Engineer: Which surface of the target does the binder cover?

Analyst: A patch of loops, helices and strands on limonene-1,2-epoxide hydrolase from Alphaproteobacteria, where nonpolar side chains lie beside several lysines. All structures and binding effects here are computed, not measured.

Engineer: The target sequence is: MSPTQVVLAFVDAWNRLDFAEIYRLMADDIFYHNIPLSPCVGRQAVKAYMDAWPVDQCEWVVHHIAANGPVVLTERTDTFVKDGKQIVVPVMGAFEIEDGVIKSWRDYFDLRAIKPKAGT

The starting nanobody is: DVQLVESGGGLVQPGGSLRLSCAASGFTFSTGYMGWFRQAPGKEREFIGAISLRTGVTFYAISEKGRFTISRDNSKNTLYLQMNSLRPEDTAVYYCAKELGVSIFDAESYDYWGQGTLVTVSS

Folding the sequences together gives this model.
Amino acid sequence: MSPTQVVLAFVDAWNRLDFAEIYRLMADDIFYHNIPLSPCVGRQAVKAYMDAWPVDQCEWVVHHIAANGPVVLTERTDTFVKDGKQIVVPVMGAFEIEDGVIKSWRDYFDLRAIKPKAGT
Amino acid sequence: DVQLVESGGGLVQPGGSLRLSCAASGFTFSTGYMGWFRQAPGKEREFIGAISLRTGVTFYAISEKGRFTISRDNSKNTLYLQMNSLRPEDTAVYYCAKELGVSIFDAESYDYWGQGTLVTVSS
Repeated sequence: MSPTQVVLAFVDAWNRLDFAEIYRLMADDIFYHNIPLSPCVGRQAVKAYMDAWPVDQCEWVVHHIAANGPVVLTERTDTFVKDGKQIVVPVMGAFEIEDGVIKSWRDYFDLRAIKPKAGT
Repeated sequence: DVQLVESGGGLVQPGGSLRLSCAASGFTFSTGYMGWFRQAPGKEREFIGAISLRTGVTFYAISEKGRFTISRDNSKNTLYLQMNSLRPEDTAVYYCAKELGVSIFDAESYDYWGQGTLVTVSS
């Protein structure tokens, strides 16, 4: 798969909450960084991190995607459903692909955007 | 009724350390999240970090740059904030909080707050 195809497969896996596929697409020593928060290094640490804030559904929409060699940049809107509430986060992501897996994943967003929205 | 009481604030020199405590009552230390926030004069409340009461996994704002550590003692219903390598810009009122909602990063999502404890970093 191309670097772009790896990232799109990763987003698709998140939209299905397919954690086996999500972690398969991560390097063992992945660098995961939600920029407003401390970074997380290693697949096992990422797994613990994600298990600590579980979501019920994801709808991640890629608006734009561009690649420069192994680097893939995305403009997304990431929607999470957690405990009956919806959280909508505009995100810019930067991915570094190595050997068909994600070696580095940085998401840029405003931490204050992580607020539940009123339901309809 | 839920109560949170912070303690351990005070005056400390730059480079020093403090350990803040948050004594909790009125709920079981087993579910949800607790957080630490701070507010300097004239600024908005700033997220420091949070801990899952179920798993013990911590979430930290990048601004602390590894200087702060959140821990808990479930047998004492107490949350801690260990602060090291303190700087004048860490001067603020520090709050612990308990959330029942979905967001752990936003002060407006926390339902219960302590009164705060003042930390002053000055020579």

Numbering is sequential along each chain, without an antibody scheme. What does D106Y do in the binder's CDR3?

Analyst: The predicted effect is negative. D106 rests against target K115, whereas the tyrosine design has no reliable pose. Losing a negative charge beside lysine may be the cost.

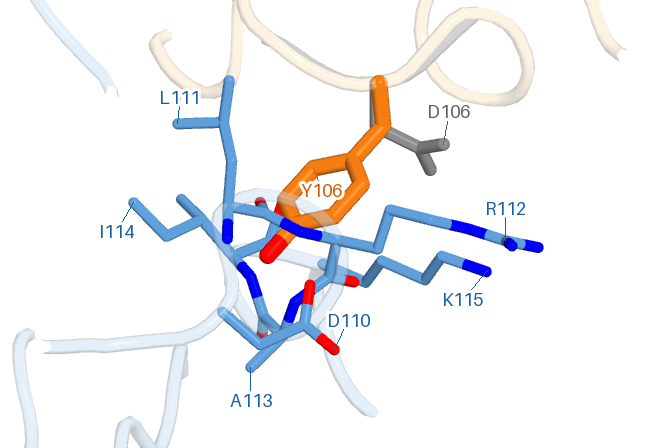
D106Y overlaid on the earlier pose near target R112 and K115, with the old side chain gray, the new orange and target residues blue. Each close-up shows one of several predicted models, with close polar atoms joined by dashes; some don't hold up in repeat predictions, and the text doesn't count them.

Engineer: And S109D, in the same loop?

Analyst: It comes out behind in the prediction. Serine only grazes target P116, and the aspartate design cannot be placed confidently, so contacts give no explanation.

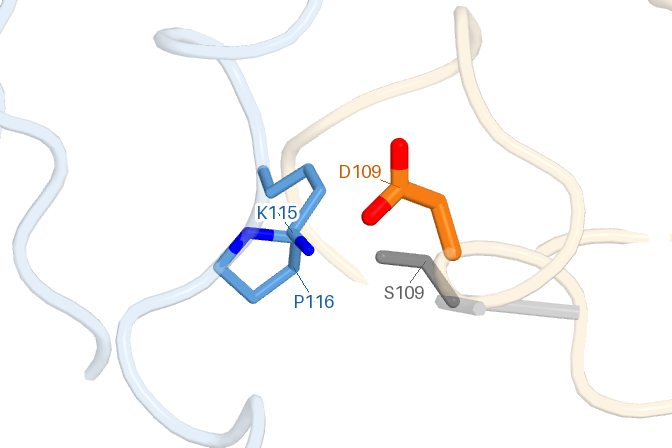
S109D near target K115 and P116.

Engineer: What about S103I, also in CDR3?

Analyst: Its predicted effect is negative. Serine hydrogen-bonds to the backbone of target I114. The new pose is uncertain, but an isoleucine side chain cannot make that bond, which may matter.

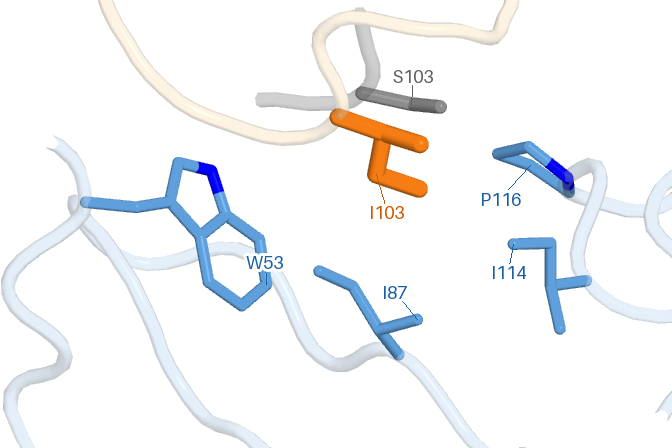
S103I near target W53, I87 and I114.

Engineer: How does S52R fare in CDR2?

Analyst: It falls behind in the prediction. Serine lightly touches target A52, and the arginine design has no dependable pose. Room there may be limited.

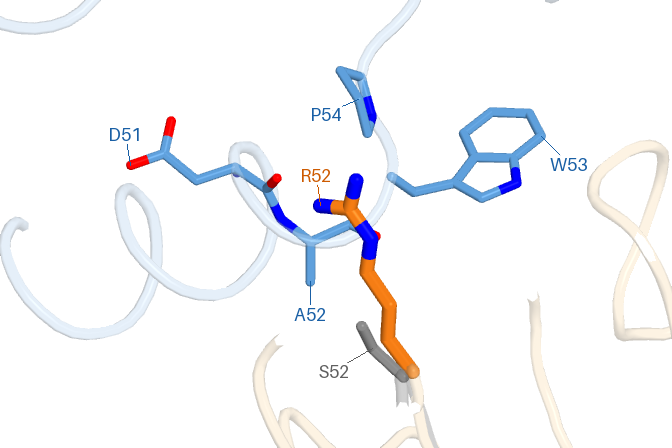
S52R overlaid on the earlier pose near target D51, A52 and W53.

Engineer: What happens with L100D in CDR3?

Analyst: The predicted effect is positive, and this replaces the start as the running best. Leucine has no consistent target contact, and aspartate merely brushes target D83, another acid. The contacts do not explain the gain.

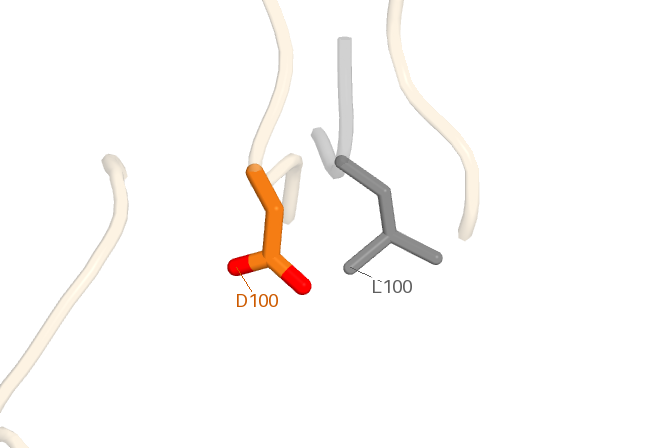
L100D, with no target residue close enough to draw.

Engineer: And S52V, R54I and S103N together?

Analyst: That design comes out far behind in the prediction, without a trustworthy pose. Binder R54 and S103 hydrogen-bond to the target backbone at D51 and I114. Both bonds are at risk, but no single swap can be blamed.

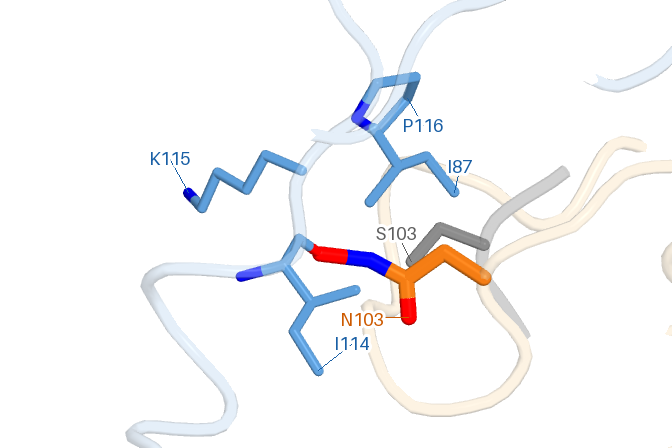
S103N near target I114, K115 and P116.

Engineer: What does F105Y do in CDR3?

Analyst: The predicted effect is strongly negative. Phenylalanine nestles against target L37, L111 and I114. Tyrosine yields no reliable pose; its added hydroxyl probably suits those nonpolar neighbors poorly.

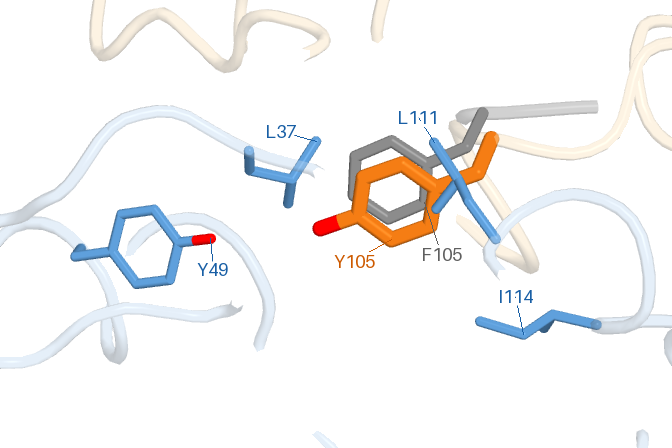
F105Y near target L37, Y49, L111 and I114.

Engineer: How about S109M?

Analyst: In the prediction it lands behind the running best. Serine's faint contact with target P116 gives way to an uncertain pose, leaving the cause unclear.

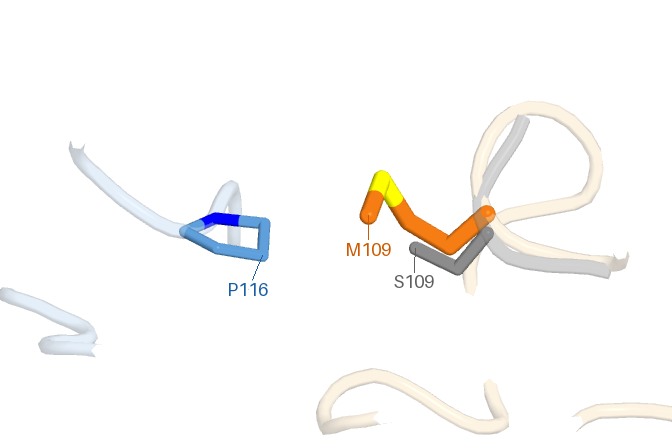
S109M beside target P116.

Engineer: What comes of F59Y, V102P and S103G?

Analyst: The predicted effect is about neutral, so the running best stays. The pose changes, however. Binder Y59 keeps target A52 but loses Y49. Binder V102 has a backbone hydrogen bond to target W53 and contacts K82, K85 and I87; proline instead leans on W53 and I114. Glycine gives up serine's bond to target I114 and skims L37 and Y49.

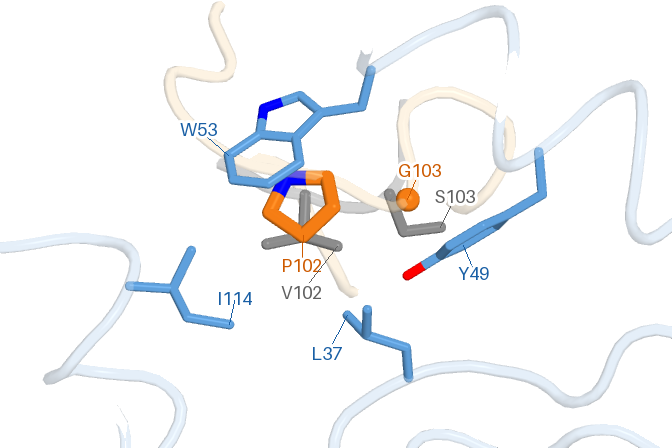
V102P and S103G near target L37, Y49, W53 and I114, with the old binder overlaid on the new pose.

Engineer: And S52I, D100H and S103W?

Analyst: Together they fall far behind in the prediction. The old residues supply light contacts with target A52 and D83 and the bond to I114. All three replacements are larger, so crowding is plausible, but there is no dependable pose to show it.

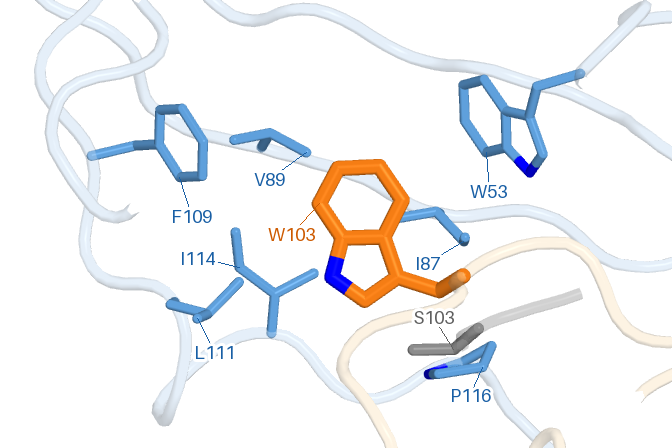
S103W near target W53, I87, I114 and P116.

Engineer: What about V102T, S103Y and S109D?

Analyst: They come out roughly level in the prediction and are not kept. Threonine retains the bond to target W53 and contact with K82, trading K85 and I87 for a hydrogen bond to D83. Tyrosine bonds to the backbone of target K82 instead of I114, and lies against I87, K115 and P116. Aspartate grazes target K115 rather than P116. Binder D106 gains a salt bridge to target K115, while binder Y33 and I104 lose their packing against target W53. Gains and losses may cancel.

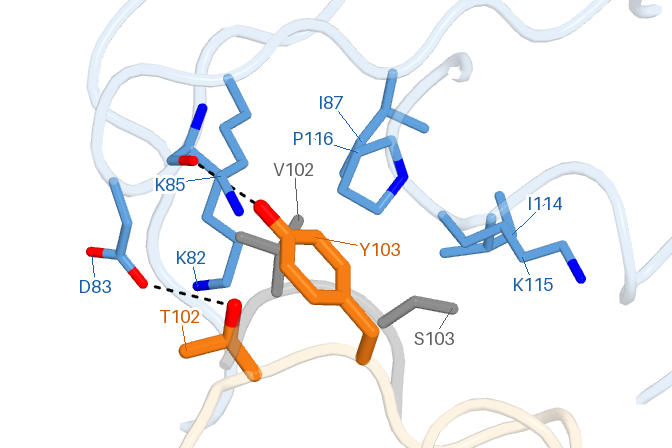
V102T and S103Y near target K82, D83, I87 and K115.

Engineer: How does F105V fare?

Analyst: It comes out far ahead in the prediction and becomes the running best. Valine keeps target L111 and I114 but no longer reaches L37. Meanwhile binder S103 gains contact with target P116, and binder D106 forms a salt bridge with target K115. A smaller nonpolar side chain may let CDR3 settle more favorably.

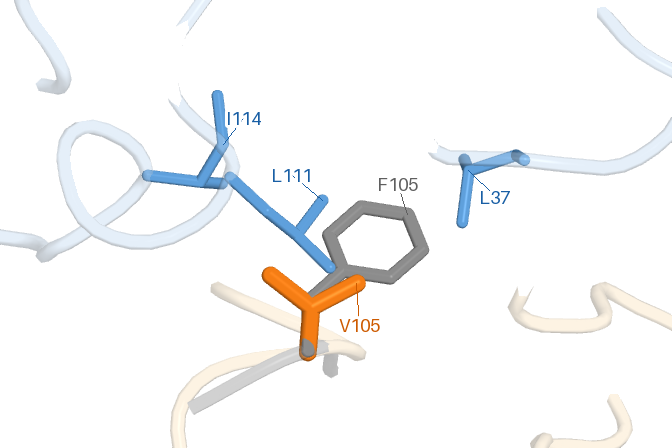
F105V near target L37, L111 and I114.

Engineer: And Y33I, in CDR1?

Analyst: A large negative effect is predicted. Tyrosine hydrogen-bonds to the backbone of target A52 and presses against W53, while isoleucine only brushes A52. Binder S52 gains packing against target A52, and binder G101 a backbone bond to target W53, but these apparently cannot replace the ring and hydroxyl.

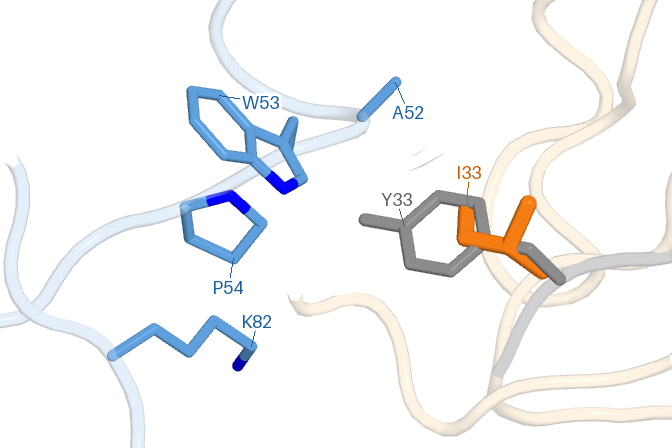
Y33I near target A52 and W53.

Engineer: What do V57I, S103G and V105F do together?

Analyst: Their predicted effect is positive, and all three enter the running best. In CDR2, isoleucine adds target Y49 to valine's contacts with A48 and A52, plausibly through its extra carbon. Glycine loses the bond to target I114 and only skims that loop. Phenylalanine regains target L37, while binder D106 loses its salt bridge. Credit cannot go to any one swap.

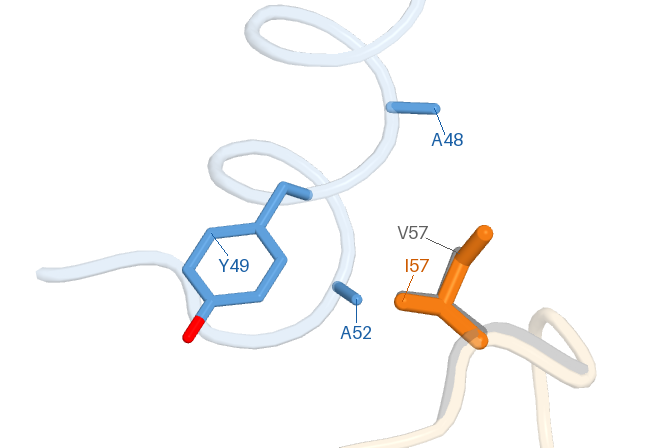
V57I near target A48, Y49 and A52.

Engineer: What about S109N?

Analyst: The prediction puts it far behind. Serine lightly touches target K115 and P116; asparagine sits more firmly against P116. Over in CDR2, binder T55 loses target A52 and binder I57 loses target Y49, suggesting that a local change disturbs the wider fit.

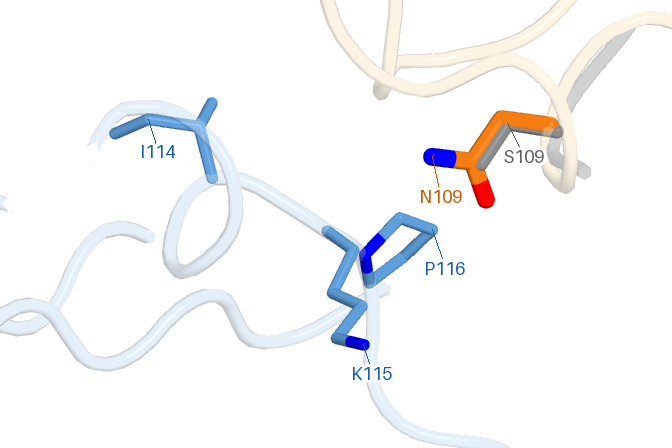
S109N near target I114, K115 and P116.

Engineer: And Y33E, G101F and D106Y?

Analyst: The predicted effect is strongly negative, and no reliable pose emerges. The swaps disturb tyrosine's hold on target A52 and W53, glycine's backbone bond to W53, and aspartate's contact with K115. Any of these could contribute.

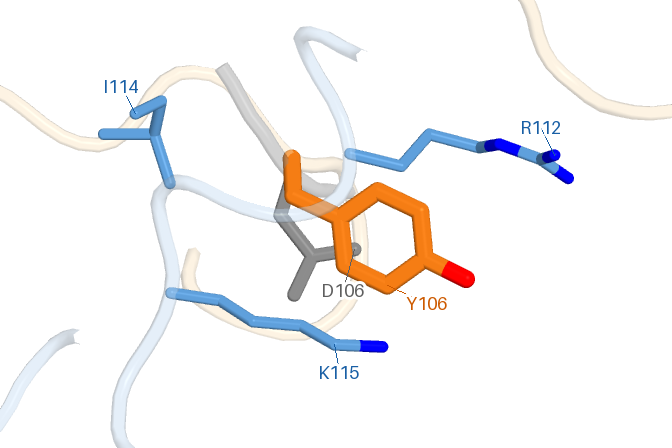
D106Y overlaid on the earlier pose near target R112, I114 and K115.

Engineer: Which design is best overall?

Analyst: The one carrying V57I, L100D and S103G, with F105 restored. It comes out far ahead of the start in the prediction, with a confidently modelled interface.

Its sequence is: DVQLVESGGGLVQPGGSLRLSCAASGFTFSTGYMGWFRQAPGKEREFIGAISLRTGITFYAISEKGRFTISRDNSKNTLYLQMNSLRPEDTAVYYCAKEDGVGIFDAESYDYWGQGTLVTVSS

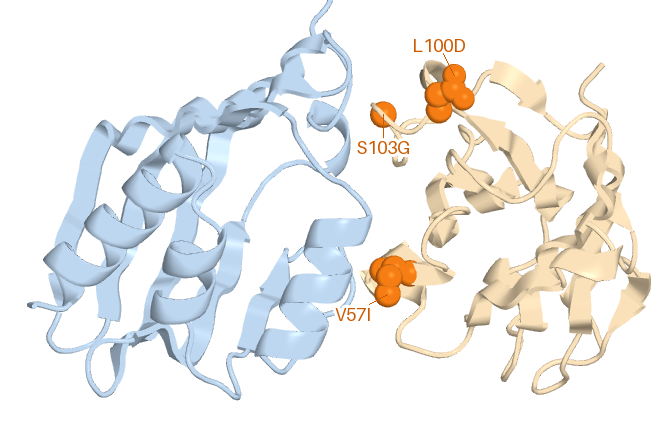
The final complex, with the target pale blue, the binder pale orange and side chains that differ from the start as orange spheres.

Engineer: What does this target want from a binder?

Analyst: The predictions favor nonpolar packing supported by backbone hydrogen bonds. Binder Y33 offers a ring to target W53 and a hydroxyl to A52, while binder I57 and F59 cover the target helix around Y49. Binder G101 and I104 also engage target W53, and framework residues Y60 and I62 pair backbones with target S38 and P36.

In CDR3, they favor aspartate at 100, valine at 102 against target K82, K85 and I87, and aspartate at 106 beside target K115. Binder position 105 suits valine or phenylalanine, with valine ahead when swapped alone. Position 103 depends on context: glycine and tyrosine are tolerated in combinations, while isoleucine alone falls behind.

They disfavor tyrosine at binder positions 105 and 106, losing Y33, and enlarging the serines at 52 or 109, although S109D appears in one neutral combination.